# Side-chain replacements in a nanobody against a Tomitella thiamine-binding protein

The target was a thiamine-binding protein from Tomitella.

Target sequence: MLFAFSVAPTVSAAEDGSVSEAVAAAIQVVRASGIPHRTDSMFTTLEGEWDECMAVVKRACEVVGEHSPRVSLVLKADLRPGRTGELDGKVERVERLLG

Starting nanobody, numbered sequentially along the chain: QVQLVESGGGLVQAGGSLRLSCAASGFTVDDYAMAWFRRAPGKEREFVAAIRPVYDLAFYTDSVKGRFTISRDHAKNTVSLQMNSLRPEDTAVYYCAAKELTVTGYTEERFAYWGQGTRVTVSA

The predicted pose of the binder on its target:
Amino acid sequence: MLFAFSVAPTVSAAEDGSVSEAVAAAIQVVRASGIPHRTDSMFTTLEGEWDECMAVVKRACEVVGEHSPRVSLVLKADLRPGRTGELDGKVERVERLLG
Amino acid sequence: QVQLVESGGGLVQAGGSLRLSCAASGFTVDDYAMAWFRRAPGKEREFVAAIRPVYDLAFYTDSVKGRFTISRDHAKNTVSLQMNSLRPEDTAVYYCAAKELTVTGYTEERFAYWGQGTRVTVSA
Repeated sequence: MLFAFSVAPTVSAAEDGSVSEAVAAAIQVVRASGIPHRTDSMFTTLEGEWDECMAVVKRACEVVGEHSPRVSLVLKADLRPGRTGELDGKVERVERLLG
Repeated sequence: QVQLVESGGGLVQAGGSLRLSCAASGFTVDDYAMAWFRRAPGKEREFVAAIRPVYDLAFYTDSVKGRFTISRDHAKNTVSLQMNSLRPEDTAVYYCAAKELTVTGYTEERFAYWGQGTRVTVSA
């Protein structure tokens, strides 16, 4: 299964330093989990089973919430049980089609 | 050499408490997802609880939520299972297990390392 998510503090009350600390804390939750992942400029994508991946997403939201009264979560999931190696496979498949 | 050794099993009355301990050697508990499984007489081994090291993310099977607490101790290199409000259906051999952090899911085949088990008997 793939879980692509982005967690951000709501900027209406946040200082620039506080936003950076919140984002860094969320990235550290993902890194410390040991779960296979890829982070780009907009999203972090986890590959794994539902319970562990969703707990990481939840914890990432919680740590951002320590820096901001409101938290924005965008999450997309590809629920294909028993599939692995999908972190790169979707991008590679599209790239092959585009030539 | 990796080794997991459970302790703390025994006989307890329903409503009582026990604390199981799992001593790890050959690796640090901080580098693995640690879990407890149990096997009741005549049944398959089932997942009970797991803990991942950072932020102590803990996972429980539904039947033990609110009664059991998994924890780890870095200094002692141990994982513990505090079992409260015990019921006769909790009677089983309890096993400590470990898997690499890159592995997800709590089915028995996901775990590479196993202890020998400790018996818990809960009398009515």

Every structure and every effect described here was computed by a predictive model rather than measured.

## R52F

The R52F mutant's affinity was estimated to be far lower than that of the starting design, which remained the running best. Binder R52, in the CDR2 loop, had donated a hydrogen bond to the backbone of target S33 and lain against target E52, forming a salt bridge with it. Phenylalanine has neither a charge nor a side-chain donor, which probably explained the loss, although the mutant could not be placed reliably on the target.

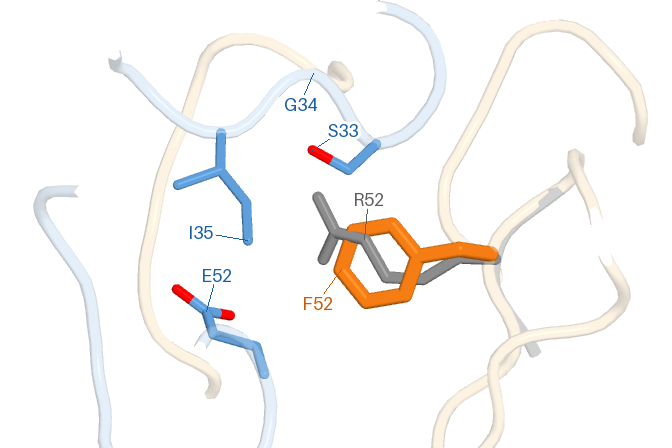
R52F is shown near target S33, G34, I35 and E52, with the old side chain gray, the new one orange and target residues blue. Each close-up shows one of several predicted models, with close polar atoms joined by dashes; the text counts only contacts that most of the models share.

## L101I

When L101I was introduced into the running best, predicted binding declined. Binder L101, in CDR3, had rested against G34 in a target loop, and no dependable arrangement emerged for the mutant. Glycine leaves its backbone exposed to a neighbour of suitable shape. Isoleucine is as large as leucine but branches nearer the main chain, so it may have covered that surface less well.

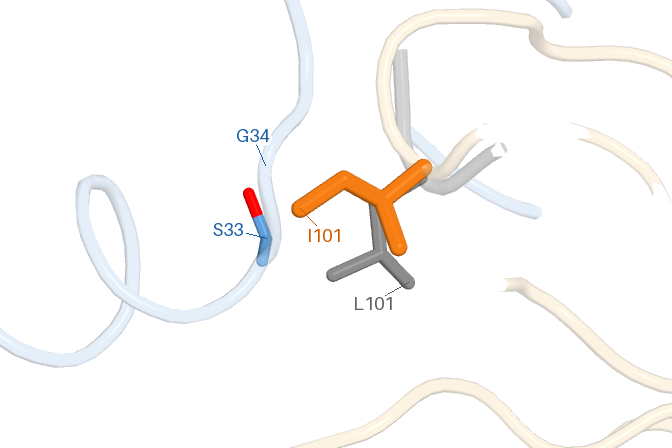
L101I is shown beside target S33 and G34.

## R52K

Within the binder, the R52K replacement greatly decreased computed affinity and left the binding geometry uncertain. Lysine kept the positive charge, so charge alone seemed insufficient. Arginine ends in a flat guanidinium group with several donors, which could serve target E52 and the S33 backbone together. The single amino group of lysine would struggle to do both jobs.

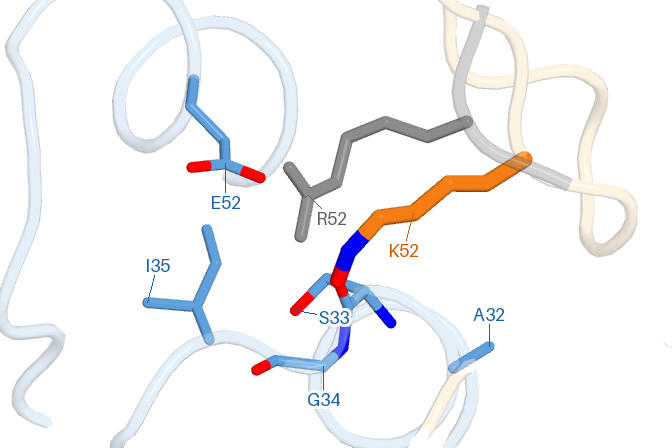
R52K is shown with target A32, S33, G34, I35 and E52.

## V54A

Taken on its own, V54A appeared to favor predicted binding strongly, and this mutant became the running best. Both valine and alanine at this CDR2 position touched A32 on a target helix, but with alanine, binder R52 gained a contact with target I35. A plausible reading is that valine's two extra methyl groups had held the loop slightly away, and trimming them let a neighbouring residue settle closer.

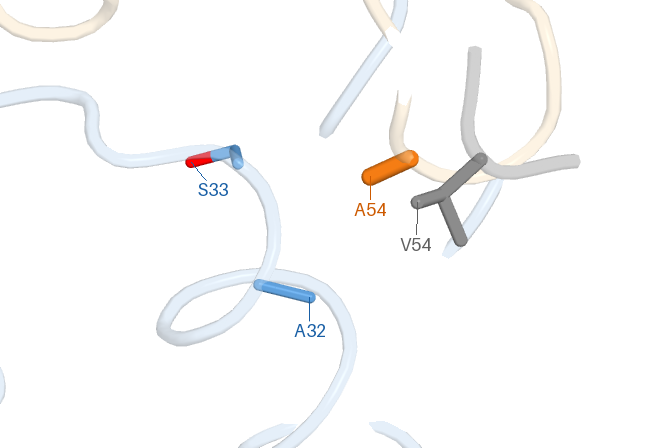
V54A is shown next to target A32 and S33.

## R52F on the V54A background

In simulations of the complex, the R52F mutant bound far less favorably than the running best, which now carried A54. Binder R52 had been touching target I35 as well as engaging S33 and E52, whereas the mutant had no trustworthy placement. Even with a nonpolar isoleucine within reach, an aromatic ring apparently could not make up for arginine's polar interactions.

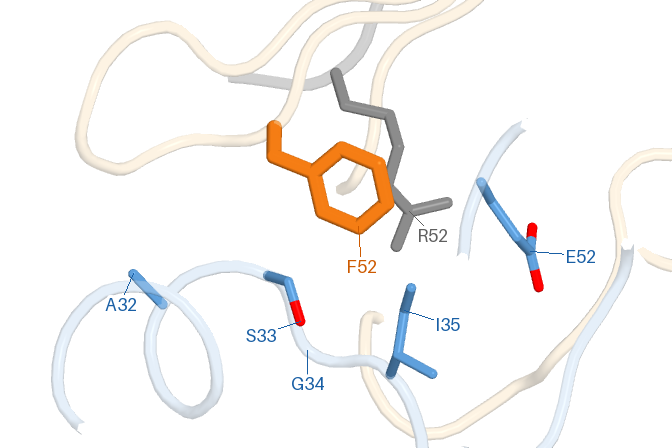
R52F is shown among target A32, S33, G34, I35 and E52.

## Y55N

With Y55N, interaction with the target was expected to be strongly disfavored. Binder Y55, in CDR2, had leaned on target V29 and R59. Asparagine only grazed those residues and target A32, and binder R52 also lost its close packing against target E52. A broad ring suits both valine and the long stem of arginine, and the short amide probably could not span that helical surface.

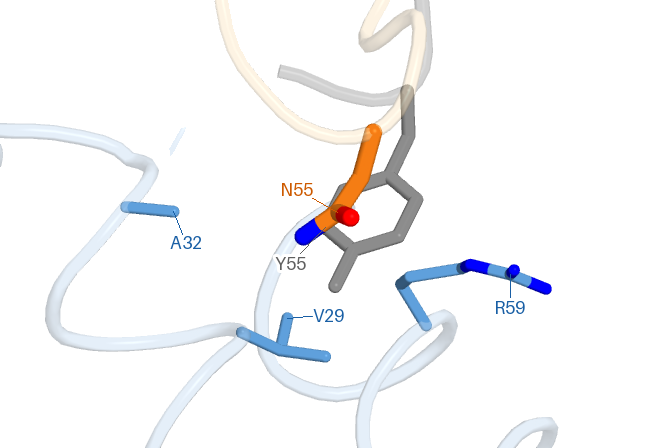
Y55N is shown facing target V29, A32 and R59.

## A54W

The A54W mutant's affinity was estimated to be far below that of the running best. Binder A54 had fitted against target A32, but with tryptophan the complex could not be modelled with confidence. Crowding was the likely cause: alanine had already outperformed valine, and a bulky indole would need much more room than either.

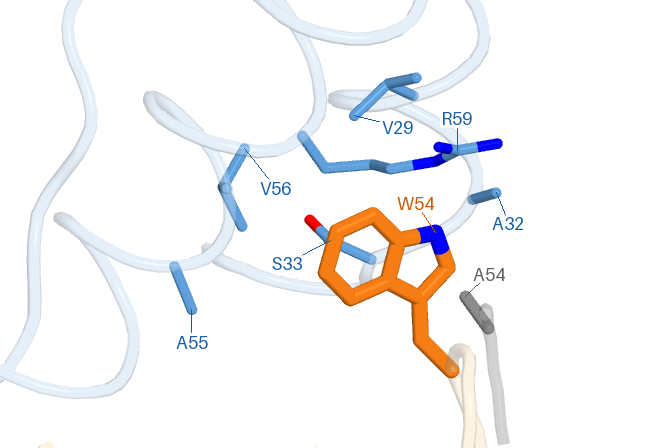
A54W is shown with target V29, A32, S33, A55, V56 and R59.

## F59H/L101Y

When F59H/L101Y was introduced into the running best, predicted binding fell sharply, with no clear binding geometry. Binder F59, in CDR2, had covered target D51, E52 and A55, while binder L101 only brushed target S33, G34 and I35 in this background. Histidine offered a smaller, more polar ring at the first site, and tyrosine added bulk at the second. Either could have done the damage, and the pair did not separate their effects.

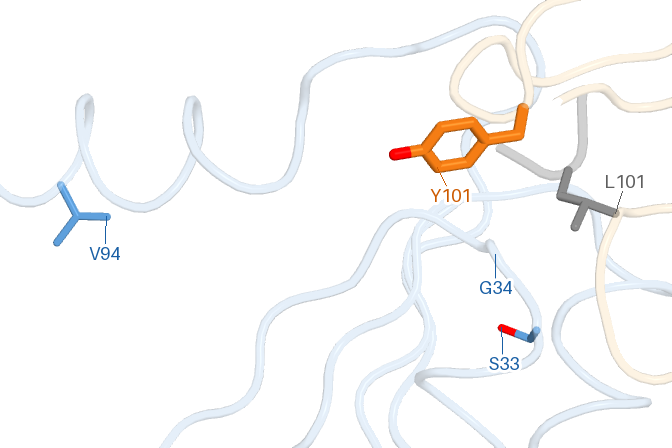
The L101Y replacement is shown with target S33, G34 and V94.

## T104S

The T104S replacement greatly decreased the binder's computed affinity. Binder T104, in CDR3, had nestled among target I35, G48, E49 and E52 and formed a hydrogen bond to the E49 backbone. Serine kept the hydroxyl but lacked the methyl group, which may both fill space and help orient that hydroxyl. The mutant's placement was too uncertain to show which role mattered.

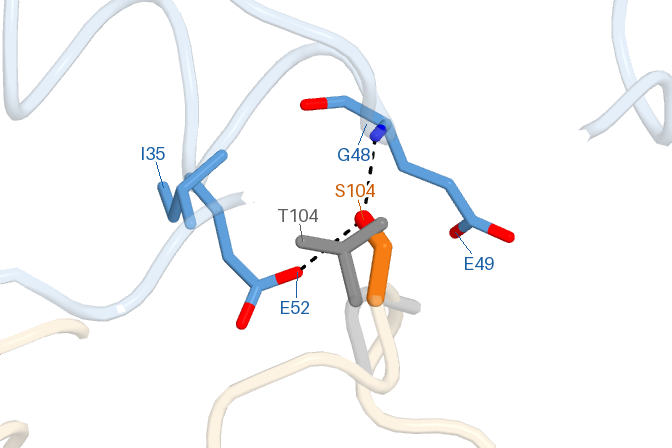
T104S is shown amid target I35, G48, E49 and E52.

## V29F/A58T

Taken as a pair, V29F/A58T appeared to favor modelled binding, and both replacements joined V54A in the running best. Neither binder position 29, in CDR1, nor 58, in CDR2, touched the target consistently before or after, so the contacts did not explain the gain. An indirect effect on loop shape was possible, but neither replacement could be credited individually.

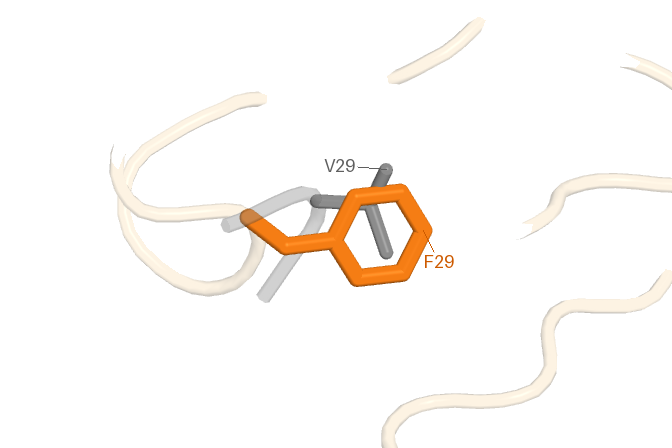
Binder V29F is shown with no target residue near enough to be drawn.

## R52K/A54L

In simulations of the complex, the R52K/A54L mutant bound much less favorably than the running best and had no well-defined position. Binder R52 had engaged target S33, I35 and E52, with binder A54 against target A32. Lysine had already fared poorly alone, and leucine added bulk where a small residue seemed preferred. Both may have contributed, in unknown shares.

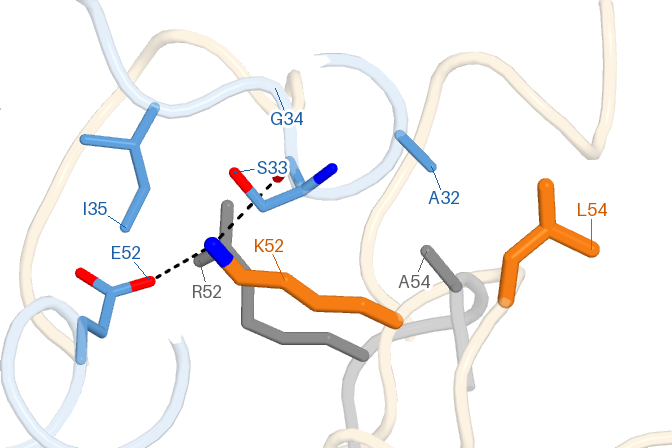
R52K/A54L is shown alongside target A32, S33, G34, I35 and E52.

## L101N

With L101N, interaction with the target was predicted to be heavily disfavored. Binder L101 had lain against target G34, whereas asparagine made only glancing contact with target S33, G34 and I35. The two side chains branch at the same point, but an amide is costly to take out of water unless it finds hydrogen-bond partners. Together with L101I, this suggested that leucine's shape and nonpolar character both mattered.

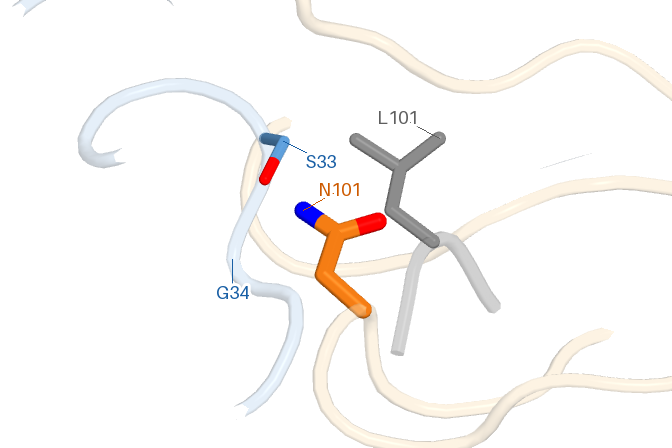
L101N is shown by target S33 and G34.

## K99R

The K99R mutant's affinity was estimated to be close to that of the running best, and it was not carried forward. Arginine preserved the salt bridge that binder K99, in CDR3, had made with target E52, although binder Y106 lost its hydrogen bond to that glutamate. Unlike binder position 52, this site seemed to accept either positive side chain.

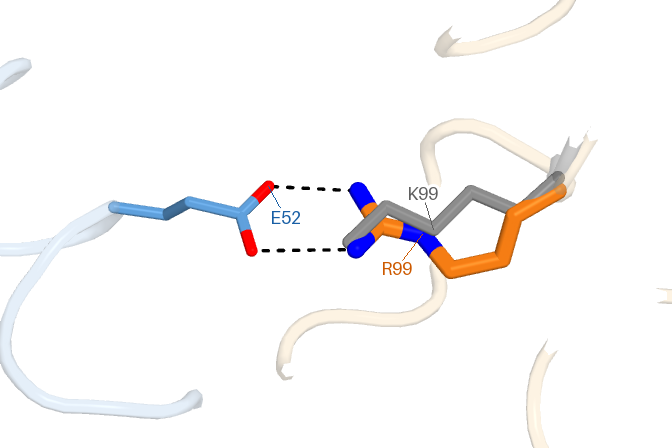
K99R is shown with target E52.

## K99N

When K99N was introduced into the running best, computed binding weakened. The short, neutral asparagine made no lasting contact with the target, so the salt bridge to target E52 disappeared. Binder R52 also lost its packing and salt bridge with that residue. A long, positive side chain at binder position 99 may therefore have helped hold the surrounding network together.

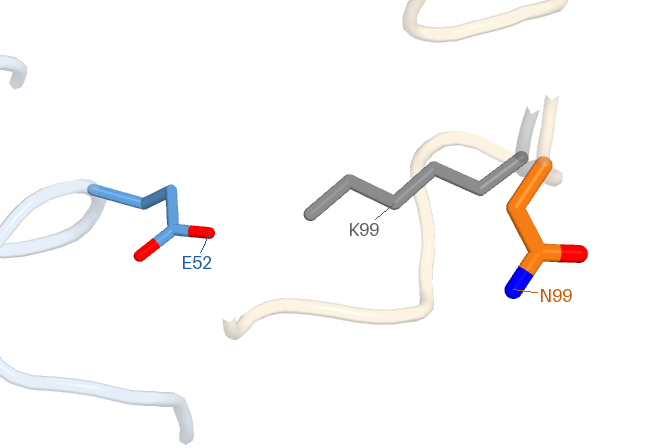
K99N is shown with target E52.

## G105K

Within the binder, G105K greatly reduced predicted affinity, and no reliable complex emerged. Binder G105, in CDR3, had hydrogen-bonded to target E52 through its backbone. Lysine might look attractive beside an acidic residue, but glycine permits close approaches and backbone angles that other residues resist. The added side chain probably clashed or distorted the loop.

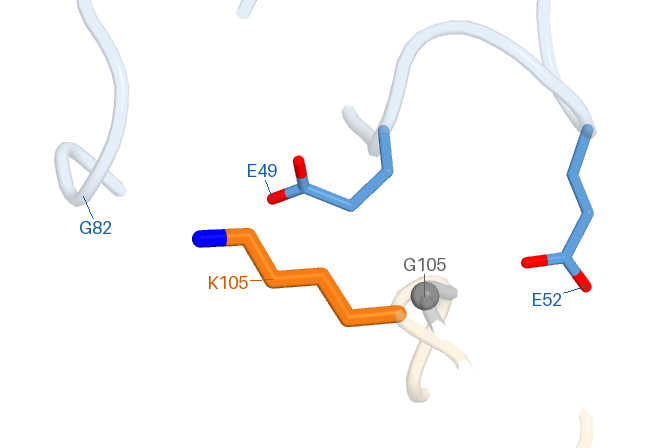
The G105K mutant is laid onto the earlier design's pose, with target E49, E52 and G82.

## Y106F

Taken on its own, Y106F appeared to favor predicted binding, and it was kept in the running best. Binder Y106, in CDR3, had both rested against target E52 and hydrogen-bonded to it, and phenylalanine retained only the ring contact. Binder R52, K99 and G105 already supplied polar partners for that glutamate, so the hydroxyl may have cost more to bury than it returned. The contacts alone did not establish this.

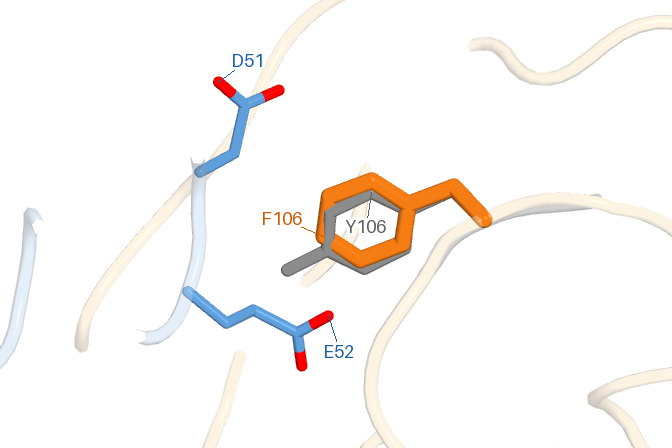
Y106F is shown beside target D51 and E52.

## V29F/V54A/A58T/Y106F

The best design overall carried V29F/V54A/A58T/Y106F. It was predicted to bind far better than the starting nanobody, and its interface was modelled with confidence.

Final sequence: QVQLVESGGGLVQAGGSLRLSCAASGFTFDDYAMAWFRRAPGKEREFVAAIRPAYDLTFYTDSVKGRFTISRDHAKNTVSLQMNSLRPEDTAVYYCAAKELTVTGFTEERFAYWGQGTRVTVSA

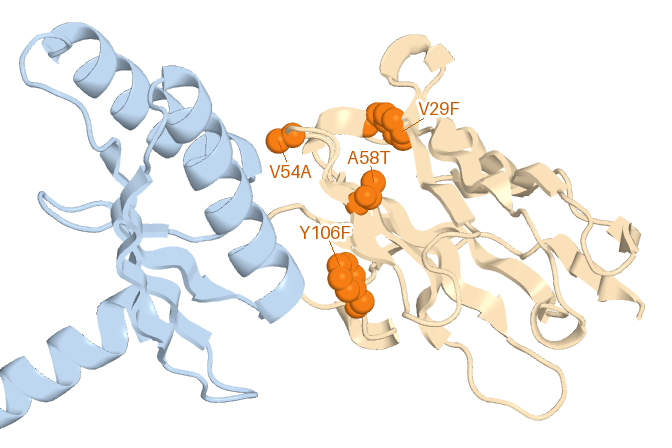
The whole final complex is shown with the target pale blue, the binder pale orange and the side chains that differ from the start as orange spheres.

## What this target wants from a binder

The predictions favored a binder organized around target E52. That meant arginine at binder position 52, which also reached the target S33 backbone, lysine or arginine at 99, glycine at 105 for its backbone hydrogen bond, and phenylalanine in preference to tyrosine at 106.

Around this centre, they favored closely fitted binder side chains: a small alanine at 54 against target A32, tyrosine at 55 across target V29 and R59, leucine at 101 over target G34, and threonine at 104 beside target I35 and E49. Binder L57, F59, T102 and R110 also made contacts, the last a salt bridge to target E49, but none was varied alone. Binder F29 and T58 were favored as a pair without steady contact.

The replacements to avoid, by these predictions, were those that added bulk at binder positions 54 or 105, put a short amide at 55, 99 or 101, or gave up arginine at 52. Even R52K, L101I and T104S were disfavored, suggesting that exact shape mattered as much as chemical class.